Minibinder design against the antitoxin RelB

The starting design was an 83-residue helical minibinder that lay with its first helix against the addiction module antitoxin RelB from Candidatus Peregrinibacteria.

Target sequence: MAFRSSAKRDLARIARPLRRTILAACRDVFDDWAIGKPLRGPLSGYRMHRAGVYRILYAVRESASIEIVAIGHRKDIYERVTK

Starting design: SELEFEIAILEIEITITQFNIEKAKRNIRRVKEFRRRRGGNPEVEIALRKLLRELKRLRRQLKRLREELKRARAELRRARERQ

The predicted pose of the binder on its target:
């Protein structure tokens, strides 16, 4: 499992107890990449997994390798991409 | 503070490294089980050697990150004592 540097920074801005919850959700994605919803439009090629009020944006690369791209509130992630 | 952010990044990196170690251990177990049931061949031995090297690398990375975290926490403690 790889994290984009920006996703690590996203996570570091979040309070420690909630960080643990979000990281556990990332582990679930790592164990089964299909649990997140595939996205369409500008986010085509990405998947989204929910962790409480937070969302985990990720990509599945060839050989089922996973990259965590962004972590944030749902609207923040969509705004970041759709601008 | 900048030091608190650095500590958060180190904690996140340690957690990610731990996830990757557990995955590597599971993969090693699976390859060893395959070898036991089906017999070895050069491809199986190459795959196993590669996984063992990866596990060794990840364990060294974990040790380094833990040392960095210990130093960063000590530095933060000293900074707080001056306030």
């Amino acid at each position: 499992m790889a994290f984009r540097s920006s996703a690590k920074r996203d996570l570091a801005r979040i309070a420690r107890p909630l960080r643990r919850t979000i990281l556990a959700a990332c582990r679930d994605v790592f164990d089964d990449w299909a649990i997140g919803k595939p996205l369409r439009g500008p986010l085509s090629g990405y998947r989204m997994h929910r962790a409480g009020v937070y969302r985990i944006l990720y990509a599945v690369r060839e050989s089922a390798s996973i990259e965590i791209v962004a972590i944030g509130h749902r609207k923040d992630i969509y705004e970041r991409v759709t601008k | 503070s900048e030091l608190e952010f650095e500590i958060a990044i180190l904690e996140i990196e340690i957690t990610i490294t731990q996830f990757n170690i557990e995955k590597a251990k599971r993969n090693i177990r699976r390859v060893k089980e395959f070898r036991r049931r089906r017999g070895g061949n050069p491809e199986v031995e190459i795959a196993l050697r590669k996984l063992l090297r990866e596990l060794k690398r990840l364990r060294r990375q974990l040790k380094r990150l833990r040392e960095e975290l210990k130093r960063a926490r000590a530095e933060l403690r000293r900074a707080r004592e001056r306030q």

Near the beginning of that helix, binder F5, A8, I9 and I12 gathered around target A12. Binder E11 formed salt bridges with target R16 and R19, and binder E13 formed one with target K8. Further along, binder T15, I16, F19 and K23 covered a largely nonpolar patch that included target M1, F3, L23 and F30. All structures and effects on binding described here were predicted by computer, and none was measured at the bench.

Round 1 tried E11R, and the modelled interaction became much weaker. The original glutamate had paired with target R16 and R19, whereas the variant could not be placed on the target with confidence. An arginine here would bring positive charge up to positive charge, a likely source of repulsion.

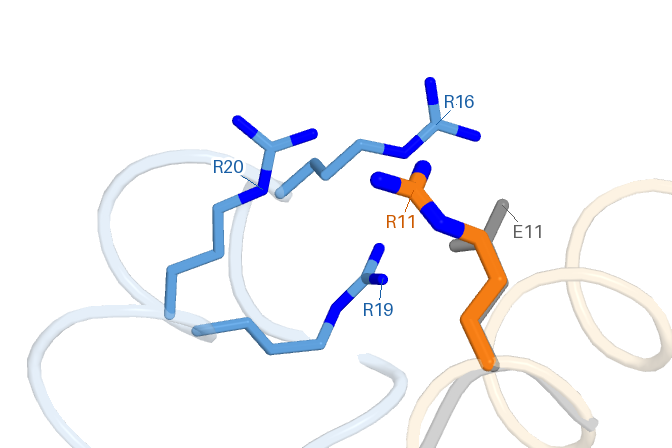
E11R laid onto the earlier pose near target R16, R19 and R20, with the old side chain gray, the new one orange and target residues blue. The close-ups each come from a single predicted structure, whose polar contacts are dashed; a bond that most other predictions lack is treated as absent in the text.

E11G, in round 2, also left the modelled interaction far weaker than that of the starting design, again with no reliable pose. Glycine carries no charge, so repulsion could not explain both results. The shared loss of the salt bridges to target R16 and R19 probably mattered, though glycine may also have loosened the helix.

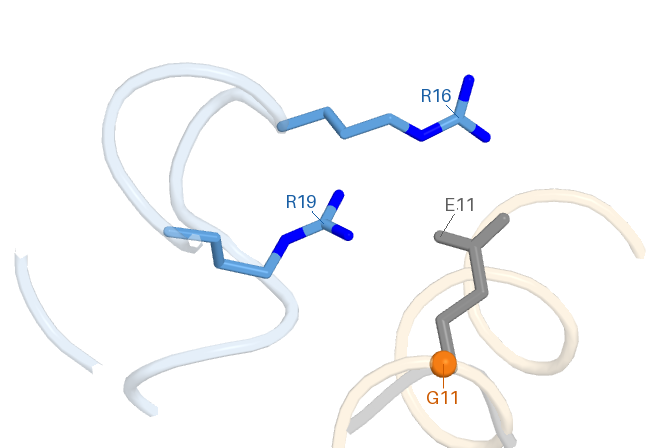
E11G laid onto the earlier pose, with target R16 and R19.

Round 3 combined E13M with I16K and weakened the modelled interaction severely. Binder E13 had lain against target K8 and paired with its charge, while binder I16 had rested on target F3. No trustworthy arrangement emerged for the variant. Either losing the salt bridge or putting a charge on a nonpolar patch could have been responsible.

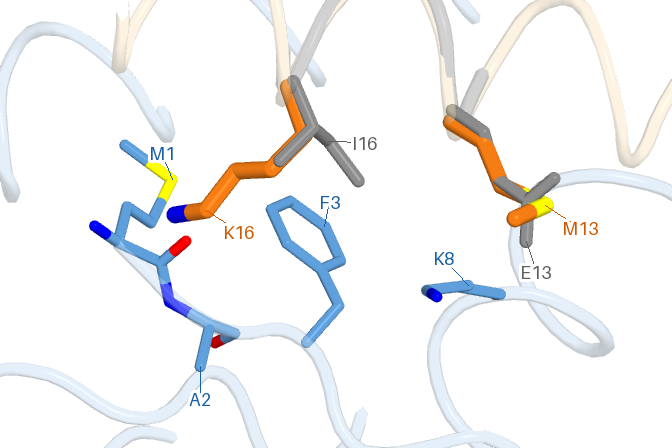
I16K and E13M laid onto the earlier pose, with target M1, A2, F3 and K8.

With I12Y in round 4, the modelled interaction was much weaker. The isoleucine had fitted against target L11, A12 and R19 in the middle of the interface. The tyrosine variant had no dependable pose, which suggested that a large ring with a polar tip did not fit this space.

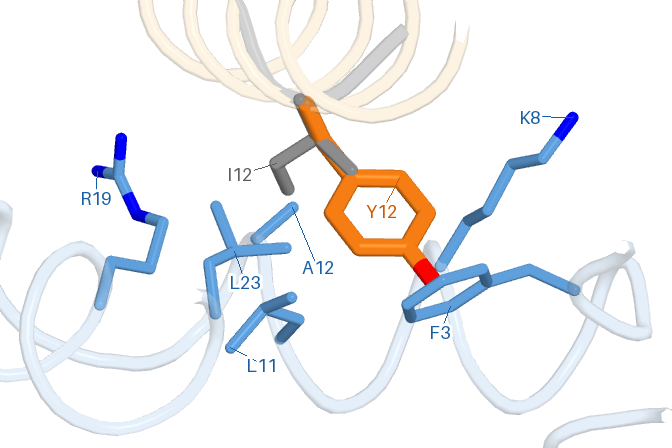
I12Y laid onto the earlier pose, among target F3, K8, L11, A12, R19 and L23.

Round 5 introduced F5L and K23L, giving a weaker modelled interaction. Binder F5 had covered target R9 and A12, but leucine only grazed A12. At binder position 23, leucine did not keep the lysine's contact with target F30, and binder I9 also came away from target A12. Both ends of the interface thinned, so neither mutation could be singled out.

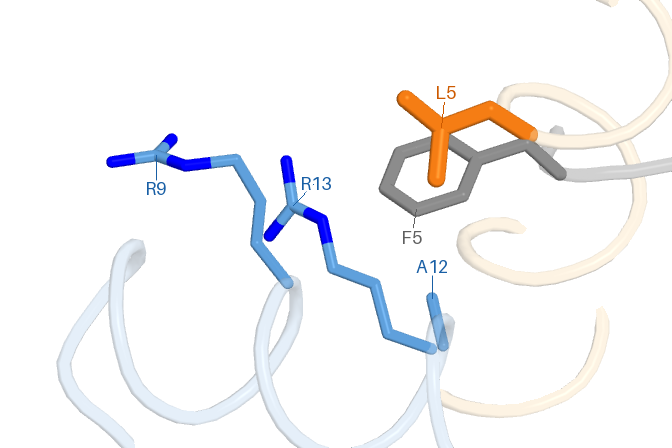
F5L beside target R9, A12 and R13.

In round 6, F5E made the modelled interaction stronger. The glutamate only brushed target R9 and R13, giving up the phenylalanine's packing, but its negative charge plausibly suited those arginines. Further along the helix, binder N20 gained contact with target F30, and binder K23 made a hydrogen bond to the F30 backbone, so a small shift in pose may have contributed. This variant became the running best.

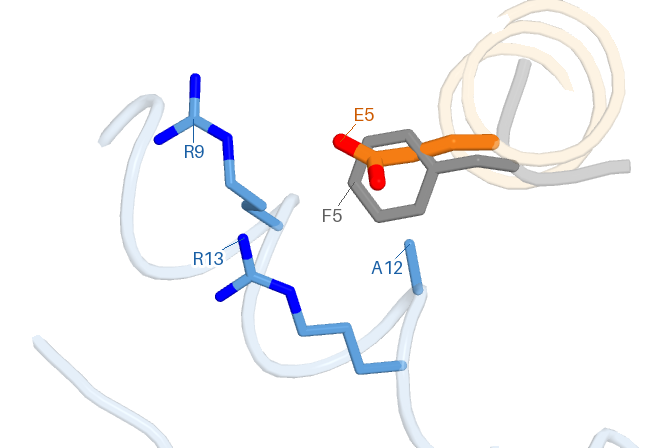
F5E with target R9, A12 and R13.

Round 7 added I16V and F19W, and the modelled interaction grew stronger than that of the running best. Valine kept the isoleucine's contact with target F3 and also touched target M1. Tryptophan retained the phenylalanine's contacts with target M1, L23, R27 and F30 and reached C26 as well. A broader ring beside a smaller neighbor may have filled the patch better, although their separate contributions were unknown.

Elsewhere, binder E5 settled against target R13, while binder E11 lost its salt bridge to target R19, and binder T15 and N20 drew away from target L23 and F30, respectively. The new running best carried F5E, I16V and F19W.

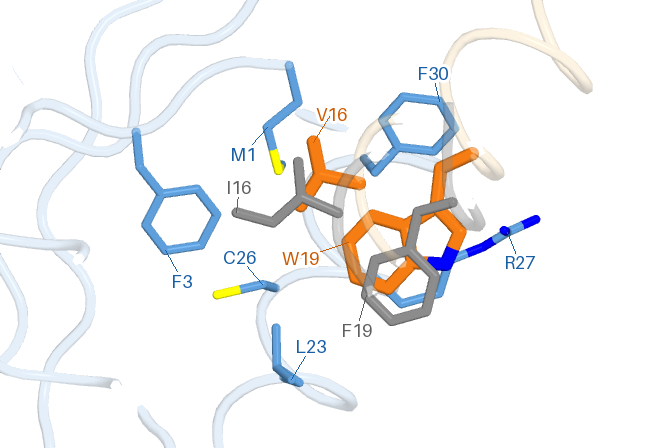
F19W and I16V with target M1, F3, L23, C26, R27 and F30.

A much weaker modelled interaction followed E13L in round 8. Leucine still lay against target K8 and added contact with F3, but it could not form the glutamate's salt bridge. Binder T15 regained target L23, whereas binder E5 lost its packing and salt bridge with target R13, and binder A8 left target A12. The charge pair at K8 appeared to help seat this end of the helix, and extra nonpolar contact did not replace it.

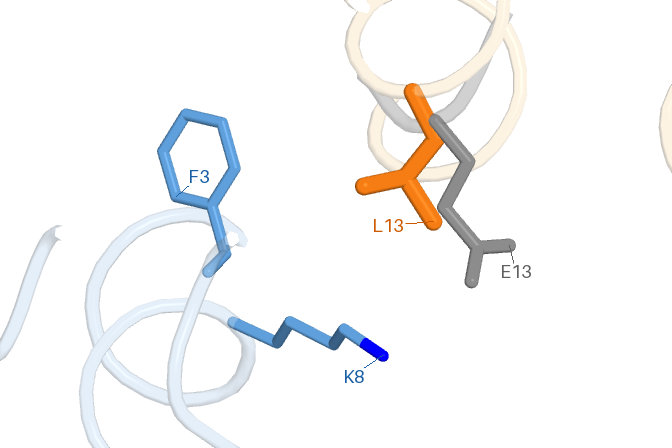
E13L next to target F3 and K8.

Round 9 tested K23R, which left the modelled interaction essentially unchanged. Arginine rested on target F30 as lysine had, and added a hydrogen bond to its backbone. Either long, basic side chain seemed adequate here, and the running best kept K23.

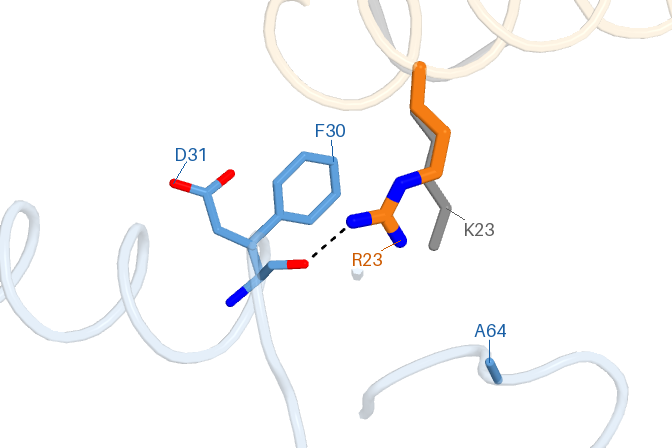
K23R near target F30, D31 and A64.

E5Y, in round 10, made no appreciable difference to the modelled interaction. Tyrosine traded the glutamate's salt bridge with target R13 for packing across target R9, A12 and R13, while binder R73 came close to the similarly charged target R16. Broader packing may have offset the lost charge pair, so an acid was apparently not essential at this position. E5 was retained.

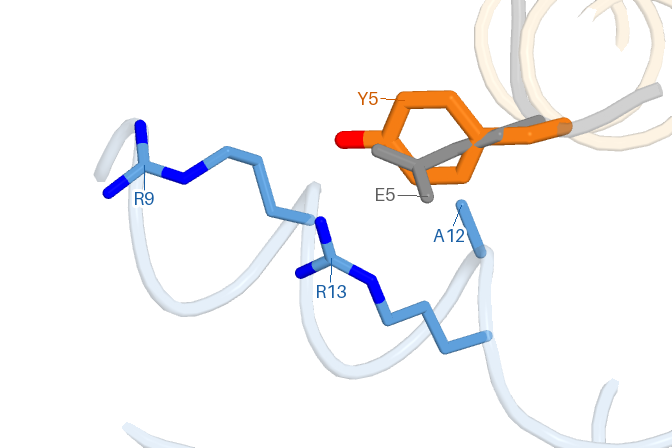
E5Y with target R9, A12 and R13.

The modelled interaction weakened in round 11, which paired V16A with E22M. Alanine still touched target F3 but no longer reached M1. Binder E22 had formed a salt bridge with target R27 in the running best, and methionine made no lasting contact in its place. Binder I12 also lost target R19. Binder R26 moved away from target R27, but any relief from repulsion evidently did not make up for the losses.

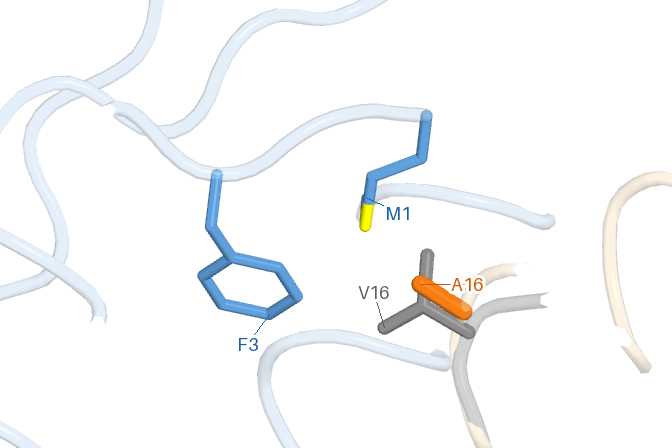
V16A beside target M1 and F3.

Round 12 brought E5Q and E22D, and the modelled interaction came out weaker. Glutamine only skimmed target R9, A12 and R13, offering neither the glutamate's salt bridge nor the tyrosine's packing. Aspartate kept the charge at binder position 22 but lost the pairing with target R27, perhaps because it was too short. Either change could have accounted for the decline.

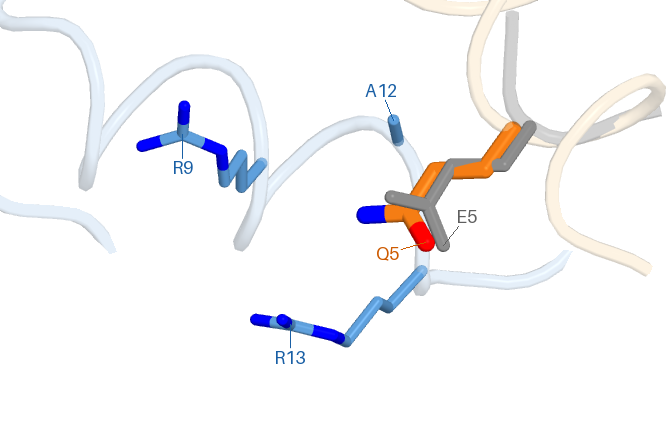
E5Q near target R9, A12 and R13.

I12L and E13Q together gave a weaker modelled interaction in round 13. Leucine kept target L11 but touched F3 and K8 in place of A12 and R19. Glutamine stayed against target K8 without a salt bridge. Binder E5 also lost its packing on target R13, and binder E11 its pairing with target R16. Side-chain shape at position 12, charge at position 13, or both may have held the helix in place.

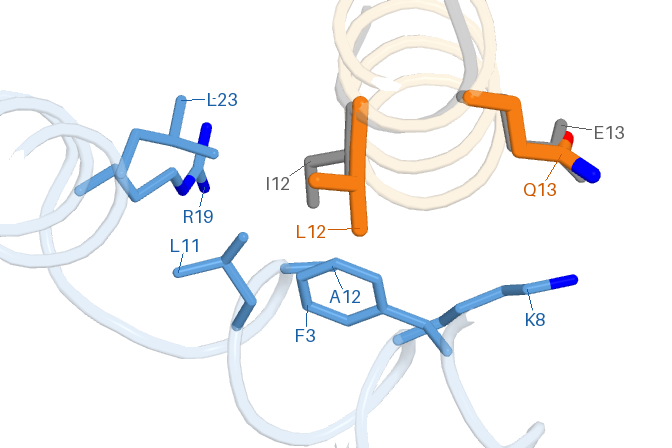
I12L and E13Q among target F3, K8, L11, A12, R19 and L23.

Round 14 made E5W and V16Y, and the modelled interaction fell far below that of the running best. Tryptophan left target R13 to lie on L11, R19 and L23, with a hydrogen bond to the L11 backbone. Tyrosine met target A2 and F30 instead of M1 and F3. Binder I9 lost target A12, binder E11 its salt bridge with R16, and binder I12 its contact with R19. Such different partners suggested that the added bulk had displaced the helix.

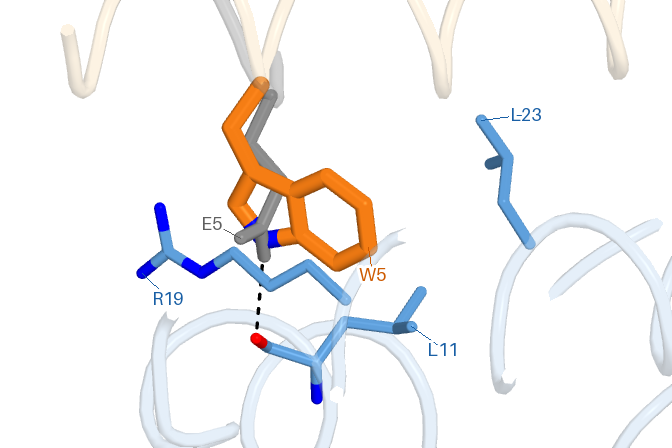
E5W with target L11, R19 and L23, the old binder laid onto the new pose.

With E81A in round 15, the modelled interaction stayed about level. This position lay on the binder's second helix, and neither glutamate nor alanine made a persistent contact with the target. The mutation was not carried forward.

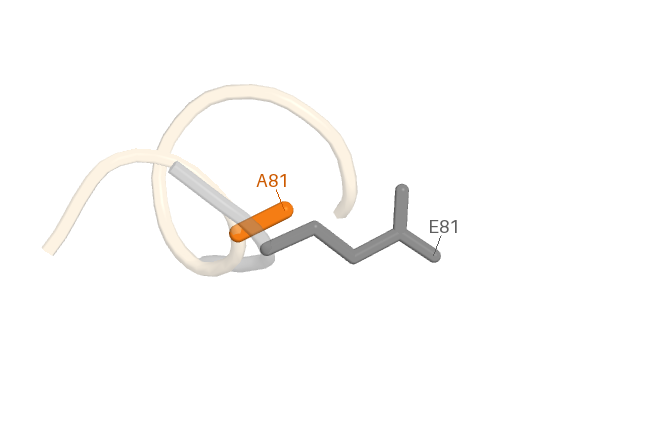
E81A, with no target residue close enough to be drawn.

Round 16 combined E11K and E13R, and the modelled interaction got weaker. Lysine lost the salt bridge with target R16 and found no stable partner. Arginine still lay against target K8, but now set like charges side by side, and binder I12 lost target R19. The direction matched the earlier replacements of these glutamates, although the contacts did not explain why this double reversal cost less than E11R had in the starting design.

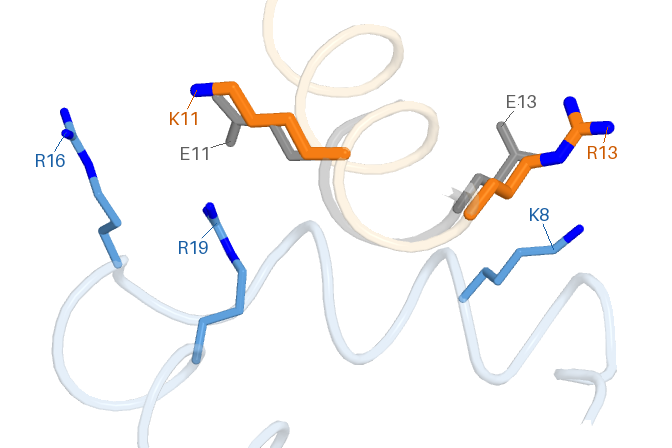
E13R and E11K with target K8, R16 and R19.

The best design overall was the one from round 7, carrying F5E, I16V and F19W. Its modelled interaction was much stronger than that of the starting design, and its interface was predicted with confidence.

Final design: SELEEEIAILEIEITVTQWNIEKAKRNIRRVKEFRRRRGGNPEVEIALRKLLRELKRLRRQLKRLREELKRARAELRRARERQ

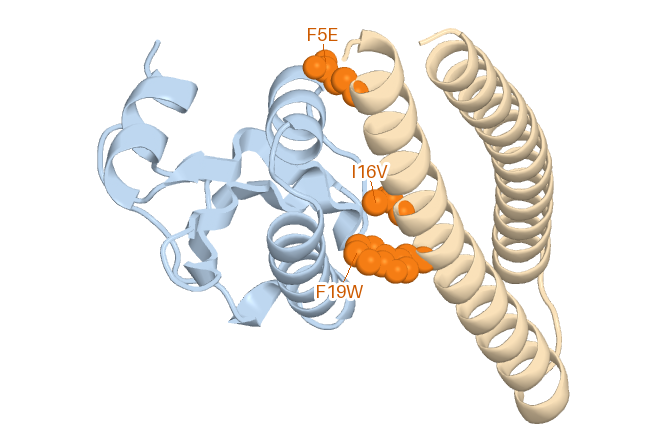
The whole final complex, with the target pale blue, the binder pale orange and the side chains that differ from the start as orange spheres.

Against this target, the predictions favored a helix with nonpolar residues along its contact face and glutamates facing the surrounding positive charges. The clearest preferences were for binder E11 opposite target R16 and binder E13 opposite target K8. Binder E22 opposite target R27 also appeared useful, though it was never changed alone. At binder position 5, near target R13, glutamate and tyrosine served about equally.

For packing, the predictions favored isoleucine at binder position 12 against target L11, A12 and R19. They also favored valine at 16 together with tryptophan at 19, covering target M1, F3, L23, C26, R27 and F30. Lysine or arginine suited binder position 23 beside target F30. The changes to avoid were neutral or positive residues at binder positions 11 and 13 and a bulky ring at 12. Lysine, alanine and tyrosine at 16 were also doubtful choices, though each appeared only alongside another mutation.